The binder covers a largely helical patch of PpsA, the type I polyketide synthase for phthiocerol synthesis, from Cyanophyceae. The patch mixes aromatic and aliphatic side chains with acidic ones and extends into neighbouring loops. The binder is a 125-residue nanobody, numbered sequentially along its chain rather than by an antibody scheme. All structures and binding effects described here are computed; none is measured.

Target sequence, possibly a single domain: MSREKIEQWLTDRLASLLGVDREDIDLEKSIFTYGLDSSVALSLTGELEAMLGLELDPILFWEYPKISELSEYLVAELAQK

Starting nanobody: QVQLVESGGGVVQPGRSLRLSCAASGSIFGMVIMGWYRQAPGKQRELVASISLSTGRINYADSVKGRFTISRDNSKNTMYLQMNSLKPEDTAVYYCYALLVEYEGGRIVNMLDYWGQGTQVTVSS

The predicted pose of the binder on its target:
């Protein structure tokens, strides 16, 4: 799974879940700018785990709050799988 | 059951500094994030700064980076926000925030958000 595919997936899912236009999402801005809350974070983590075959903690969104940073982290985790 | 009590808000002139404090008490087991949010009139609440208690990672909103510093005193369960070079745009109610997690079988199965009551910061001449 490429970083670009993860970024695209996160952008699409965040746009849908948070009610934001995909065109307004900036990979280098904090996801909290778009209204992320703990409920969405927990749900989205479950989707990421299913898609990537990883165990993930939802606190990742606070630790890597930009889509670019989070995607880089996830690619690194996949390489260690 | 976590209680969060903020202090340190007030009215200041542009360019001045304020320091906010947030004391956490009660059942703090499972606390993984502490942070500051703010809400200006007519705007959505936004994350200003956060600390991961798991990793020590600190994140700031772009609008405050280089001017605000979040810190924590582990011995007193107290978090601080040092706000330097304040601007009228920083005017808002500032809320202390804590995120707690519940584990089952080594996995996070629930997240609990706790909020302080808020402290007003007003930056004007």
């Amino acid at each position: 799974m490429s970083r670009e595919k993860i970024e695209q997936w996160l952008t699409d899912r965040l746009a849908s879940l948070l009610g934001v236009d995909r065109e307004d999402i900036d990979l280098e801005k904090s996801i909290f700018t778009y209204g992320l809350d703990s409920s969405v974070a927990l749900s989205l983590t479950g989707e990421l785990e299913a898609m990537l075959g990883l165990e993930l903690d939802p606190i990742l969104f606070w630790e890597y709050p930009k889509i670019s940073e989070l995607s880089e982290y996830l690619v690194a985790e996949l390489a260690q799988k | 059951q976590v209680q969060l009590v903020e202090s340190g808000g007030g009215v200041v002139q542009p360019g001045r500094s304020l320091r906010l404090s947030c004391a956490a008490s009660g059942s703090i087991f499972g606390m993984v994030i502490m942070g500051w949010y703010r809400q200006a009139p007519g705007k959505q609440r936004e994350l200003v700064a956060s600390i991961s208690l798991s990793t020590g990672r600190i994140n700031y909103a772009d609008s405050v980076k280089g001017r605000f510093t979040i810190s924590r005193d582990n011995s007193k369960n107290t978090m601080y926000l040092q706000m330097n070079s304040l601007k009228p745009e920083d005017t808002a109610v500032y809320y202390c925030y804590a995120l707690l997690v519940e584990y089952e079988g080594g996995r996070i199965v629930n997240m609990l958000d706790y909020w302080g009551q808020g402290t007003q910061v007003t930056v004007s001449s």

At the outset, the nanobody's CDR2 loop gathers around target Glu63, Ile33 in CDR1 and Leu99 in CDR3 lie against target Trp62, and CDR3 also reaches target Ser38, Leu42 and Pro58. Each variant is built from, and compared with, the working design, the best one so far.

With R57I and M111L, the binder is predicted to hold the target more firmly. In CDR2, Ile57 gives up arginine's hydrogen bond to the backbone of target Glu63 but still rests on Glu63 and Tyr64. In CDR3, Leu111 keeps methionine's contacts with target Ser38, Leu42 and Pro58, though not Trp62. Less flexible side chains may cost less to fix in place, but either substitution could supply the gain. Both enter the working design.

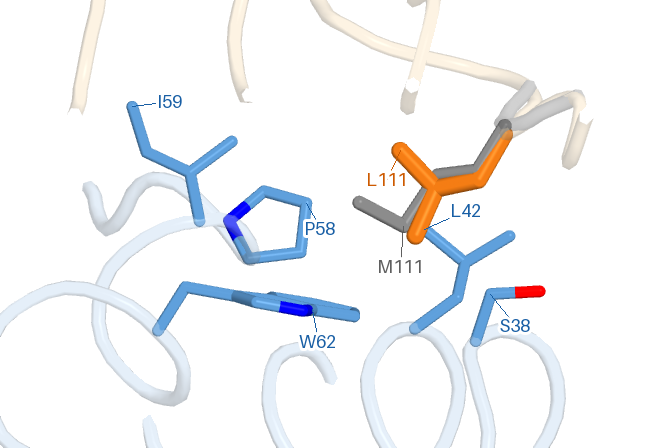
M111L beside target Ser38, Leu42, Pro58, Ile59 and Trp62, with the old side chain gray, the new one orange and target residues blue. Here and below, any dashes link polar atoms that lie close in one sampled model; a bond that most other predictions lack is treated as absent in the text.

The pair S54R and Y103R is roughly binding-neutral in the model. Ser54 in CDR2 only grazes target Ile59, whereas arginine lies against Asp57 and Ile59 and forms salt bridges with Asp57 and Glu63. In CDR3, Arg103 just reaches target Asp57, where tyrosine had no steady contact. Salt bridges may not repay the cost of stripping water from their charges. Neither substitution is kept.

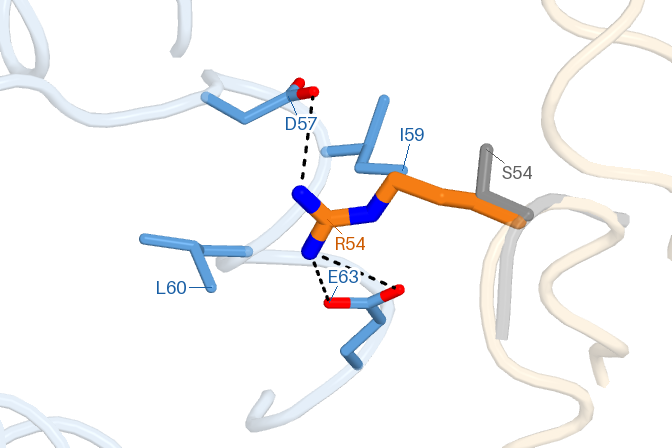
S54R with target Asp57, Ile59, Leu60 and Glu63.

The variant carrying T55N and Y97Q is expected to bind far less avidly than the working design. Asn55 preserves the hydrogen bond from CDR2 to target Glu63, but Gln97, at the base of CDR3, scarcely meets the Trp62 against which tyrosine lay. Losing that aromatic contact is a plausible cause, although binder Leu111 also trades target Leu42 for Trp62. The variant is set aside.

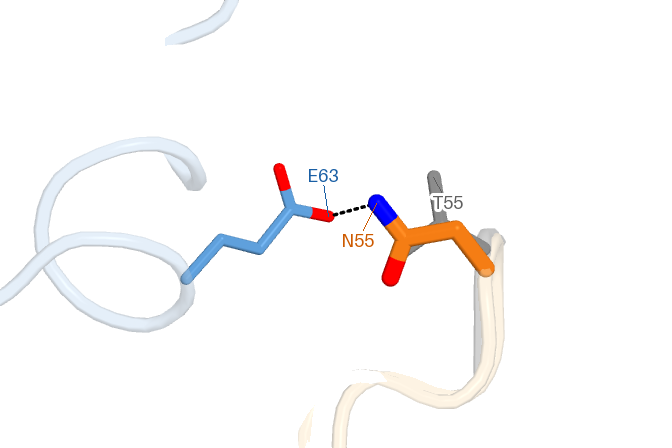
T55N with target Glu63.

With S50P and L111G, the modelled hold on the target is much weaker. Position 50 in CDR2 only brushes target Trp62 as either residue, while Gly111 has no side chain to cover Ser38, Leu42 and Pro58. Proline may also distort the backbone, since binder Asn59 loses its hydrogen bond to the Trp62 backbone and Tyr97 its packing on that residue. Both substitutions are dropped.

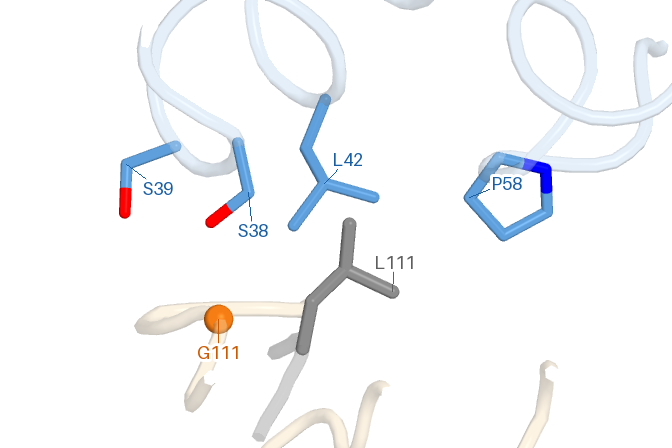
L111G with target Ser38, Ser39, Leu42 and Pro58.

Together, V32A, S54R and T55S are predicted to help binding. Ala32 in CDR1 still touches target Ile59, Ser55 keeps threonine's hydrogen bond to Glu63, and Arg54 again pairs with Asp57 and Glu63. Since S54R brought no net gain alongside Y103R, its smaller neighbours may let it settle better here, though no substitution is isolated. All three join the working design.

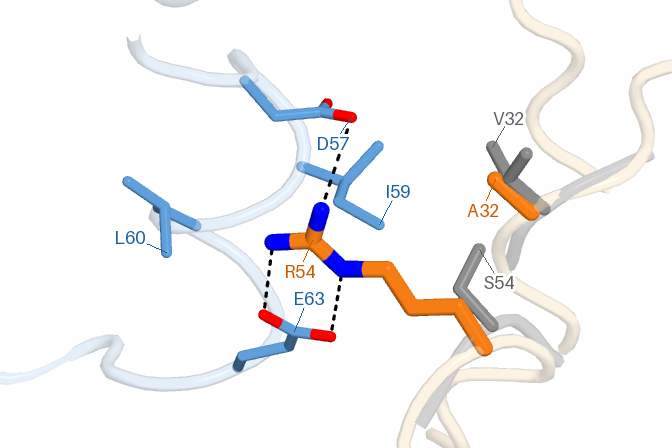
S54R and V32A with target Asp57, Ile59, Leu60 and Glu63.

The I57K and Y103R variant is expected to bind about as well as the working design. Lys57 retains isoleucine's packing on target Glu63 and Tyr64 and restores the hydrogen bond to the Glu63 backbone. Arg103 turns tyrosine's faint contact with target Asp57 into a salt bridge. These added polar contacts bring no net advantage and are not adopted.

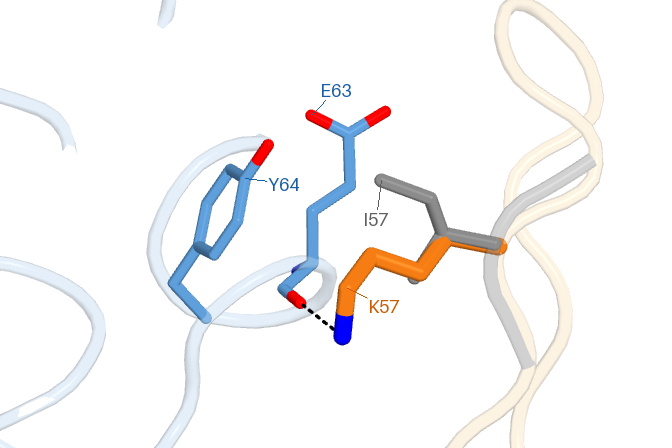
I57K with target Glu63 and Tyr64.

With I57K and N110G, the binder is predicted to hold the target about as firmly as before. Lys57 again adds its backbone hydrogen bond, and position 110 in CDR3 only skims target Leu42 as either residue. Binder Arg54, however, loses its packing on target Asp57 and its salt bridge with Glu63, so gains and losses may cancel. The working design stands.

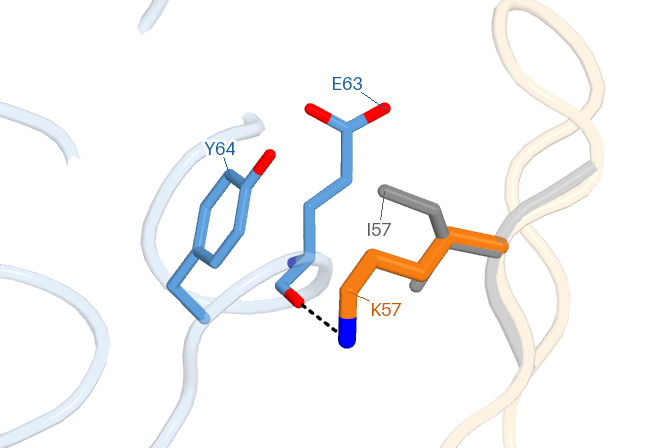
I57K with target Glu63 and Tyr64.

Combining L99I with L111G severely hinders predicted binding. Ile99 lies against target Trp62 as leucine did, but Gly111 abandons Ser38 and Pro58, and binder Arg54 loses its bridge to Glu63. Both variants containing Gly111 fare badly, which suggests that this spot needs a nonpolar side chain to fill it. Both leucines stay.

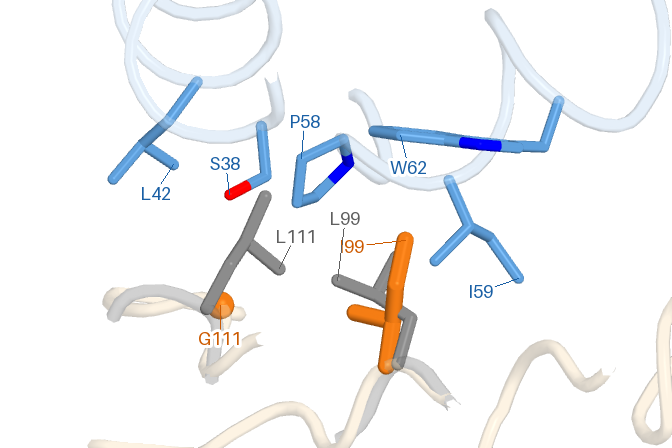
L99I and L111G with target Ser38, Leu42, Pro58, Ile59 and Trp62.

The variant with S55L and D113G is expected to bind much less avidly. Leu55 has no hydroxyl to offer target Glu63, and Gly113 gives up the hydrogen bond that aspartate made from CDR3 to target Ser38. Polar anchors thus disappear from separate loops, and either loss could matter. The variant is discarded.

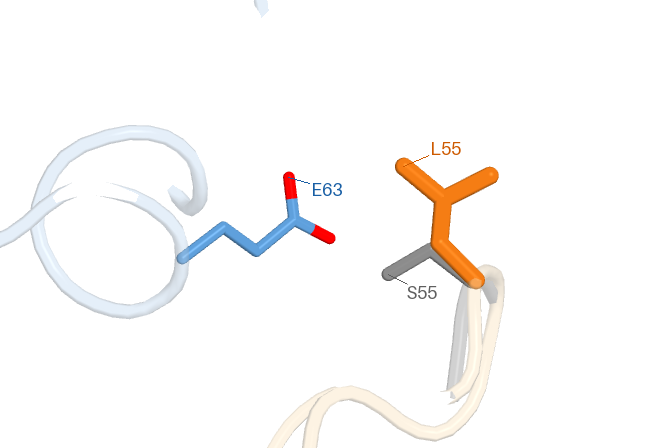
S55L with target Glu63.

With Y103S and D113G, the modelled hold is weaker. Ser103 loses tyrosine's faint touch on target Asp57, the bond to Ser38 is again missing, and binder Ile33 and Leu47 come away from target Ile59 and Phe32, respectively. The milder decline hints that S55L contributed to the previous result, while the shared D113G points to a role for the aspartate. Neither substitution is retained.

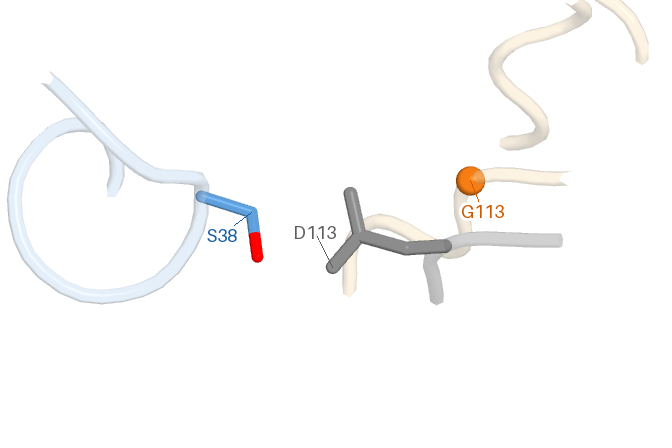
D113G with target Ser38.

The combination of S52K, I57S and V109I greatly hinders predicted binding. In the working design, Ser52 hydrogen-bonds to target Glu63, Ile57 covers Glu63 and Tyr64, and Val109 in CDR3 lightly touches Leu42. The variant yields no reliable binding arrangement, so its contacts cannot explain the result. Lysine may be too long for the place serine occupies, but that is conjecture. The working design is unchanged.

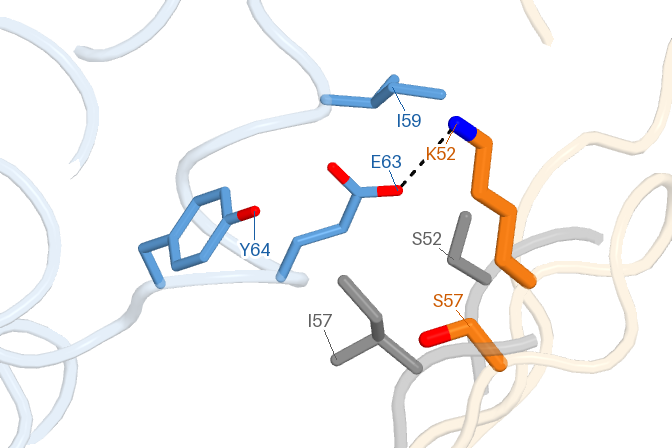
S52K and I57S with target Ile59, Glu63 and Tyr64.

The variant bearing I57Y, Y97R and I108A is expected to bind far less avidly. Tyr57 keeps contact with target Glu63 but exchanges Tyr64 for Pro65. Arg97 hardly reaches Trp62, as was true of tyrosine in this working design, and Ala108 in CDR3 keeps Pro58 but loses Asp57. Binder Arg54 and Asn59 also lose bonds to the target, suggesting that the larger ring unsettles CDR2. None is carried forward.

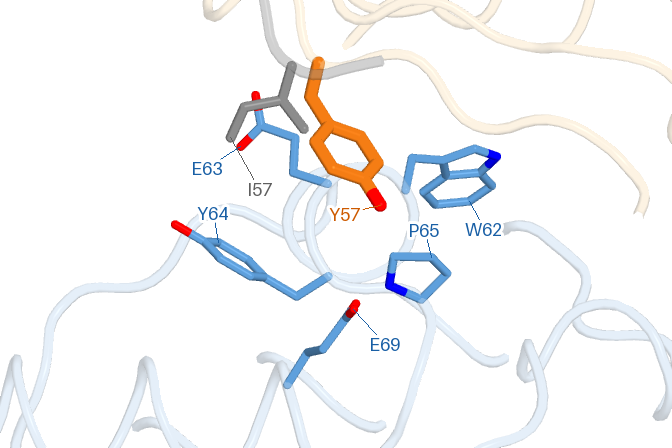
I57Y with target Trp62, Glu63, Tyr64, Pro65 and Glu69.

With Y97F and L99K, the binder is predicted to hold the target far less firmly. Phe97 makes fuller contact with target Trp62, and Lys99 keeps leucine's contact there while adding a hydrogen bond to Ser38. That bond may be poor compensation for placing a charge in nonpolar surroundings, and binder Arg54 loses its bridge to Glu63 as well. The pair is rejected.

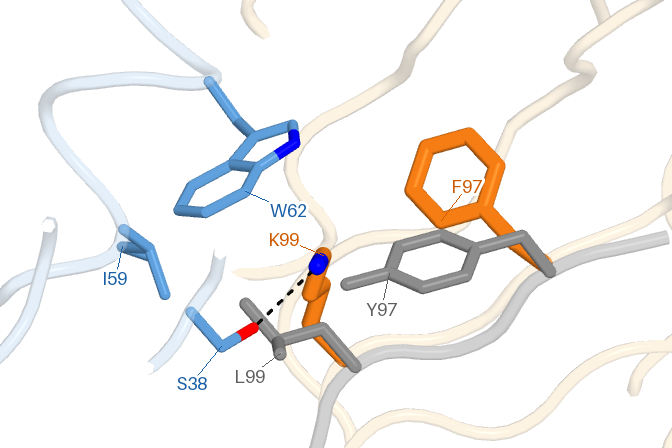
L99K and Y97F with target Ser38, Ile59 and Trp62.

R54K with S55G strongly hinders binding in the model. Lysine keeps the positive charge but makes none of arginine's steady contacts with target Asp57, Ile59 and Glu63, and Gly55 cannot replace serine's bond to Glu63. Binder Ala32 and Ile57 also slip off target Ile59 and Tyr64, respectively. Charge alone appears insufficient to hold this loop in place, so Arg54 and Ser55 remain.

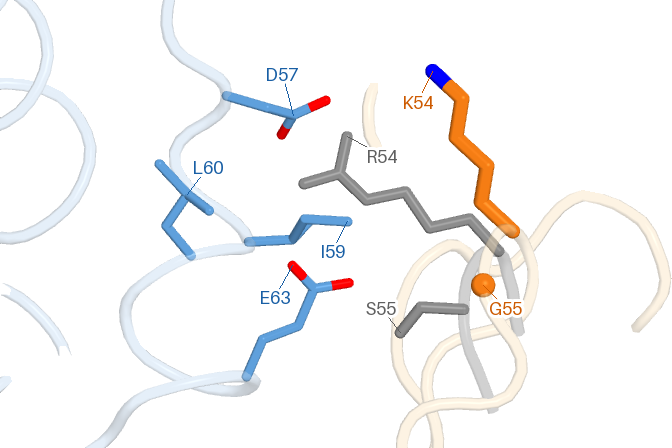
R54K and S55G with target Asp57, Ile59, Leu60 and Glu63.

The variant pairing Y103R with N110G is expected to bind more avidly than the working design. Arg103 replaces a faint contact with a salt bridge to target Asp57, while Gly110, like asparagine, only skims Leu42. Each substitution was neutral alongside I57K. Lysine may have masked a benefit, or glycine may give CDR3 the freedom to place the arginine well. Both enter the working design.

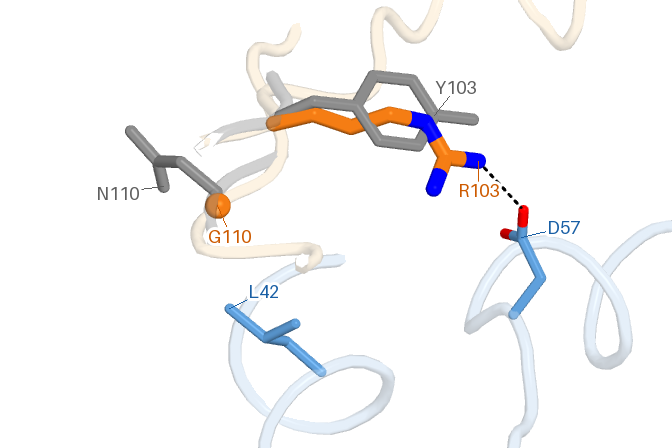
Y103R and N110G with target Leu42 and Asp57.

With S55Y, I108A and D113W, the predicted hold is much weaker. Tyr55 loses serine's hydrogen bond to target Glu63, Ala108 keeps Pro58 but falls short of Asp57, and Trp113 exchanges the bond to Ser38 for contact with Trp62. Binder Arg54 also lets go of target Asp57. Aromatic bulk seems a poor replacement for small, well-placed polar groups, and the variant is set aside.

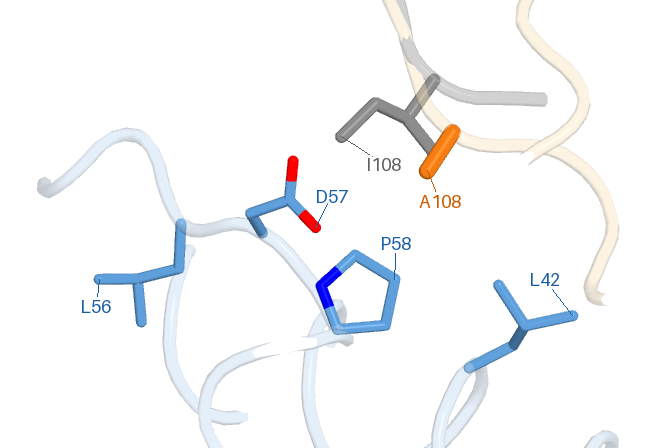
I108A with target Leu42, Leu56, Asp57 and Pro58.

The set S50D, I57V and Y97F sharply hinders predicted binding. Asp50 presses against target Trp62, which serine only brushed, and Val57 keeps Glu63 but no longer reaches Tyr64. Phe97 lies on Trp62 as tyrosine does. A carboxylate against the indole ring may be costly, as may the shorter side chain at 57 or the lost hydroxyl at 97. None is kept.

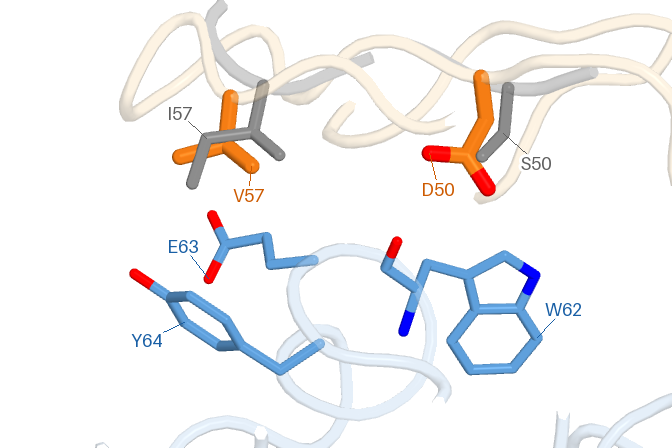
I57V and S50D with target Trp62, Glu63 and Tyr64.

The best design overall carries V32A, S54R, T55S, R57I, Y103R, N110G and M111L. It is predicted to bind far better than the starting nanobody, with a confidently modelled interface.

Final nanobody: QVQLVESGGGVVQPGRSLRLSCAASGSIFGMAIMGWYRQAPGKQRELVASISLRSGIINYADSVKGRFTISRDNSKNTMYLQMNSLKPEDTAVYYCYALLVEREGGRIVGLLDYWGQGTQVTVSS

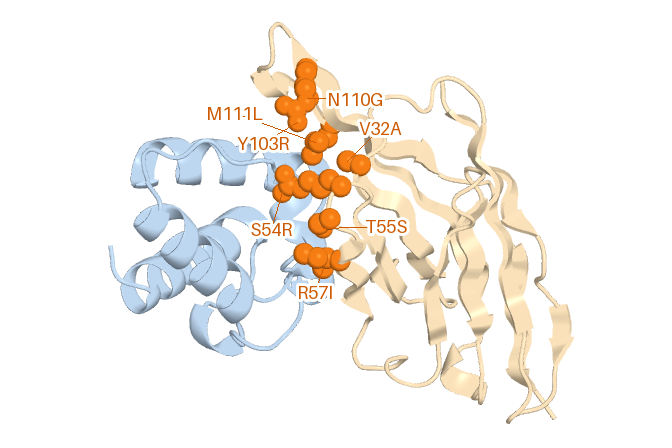
The whole final complex, with the target pale blue, the binder pale orange and side chains that differ from the start shown as orange spheres.

The predictions favor nonpolar cover for the target's hydrophobic residues. Target Trp62 is met by binder Ile33, Tyr97 and Leu99, with a hydrogen bond from framework Tyr37. Binder Leu111 spans target Ser38, Leu42 and Pro58, Ile108 lies on Asp57 and Pro58, and Ile57 reaches Tyr64. Binder Ala32 suffices against target Ile59, while framework Leu47 covers Phe32.

Around that core, the predictions favor precisely placed polar groups: small hydroxyl side chains at binder positions 52 and 55 for target Glu63, arginine at 54 for both Asp57 and Glu63, and arginine at 103 for Asp57. Binder Asn59 bonds to the backbone of target Trp62 and Glu63, and Asp113 to Ser38.

Because substitutions were tested in groups, the cautions are inferences too. The predictions disfavor glycine at binder position 111, smaller residues at 108, charges at 50, 97 or 99 beside target Trp62, and replacements for Tyr97 generally. They also disfavor giving up the hydroxyl at 52 or 55 or the aspartate at 113, even where a new contact appears in exchange.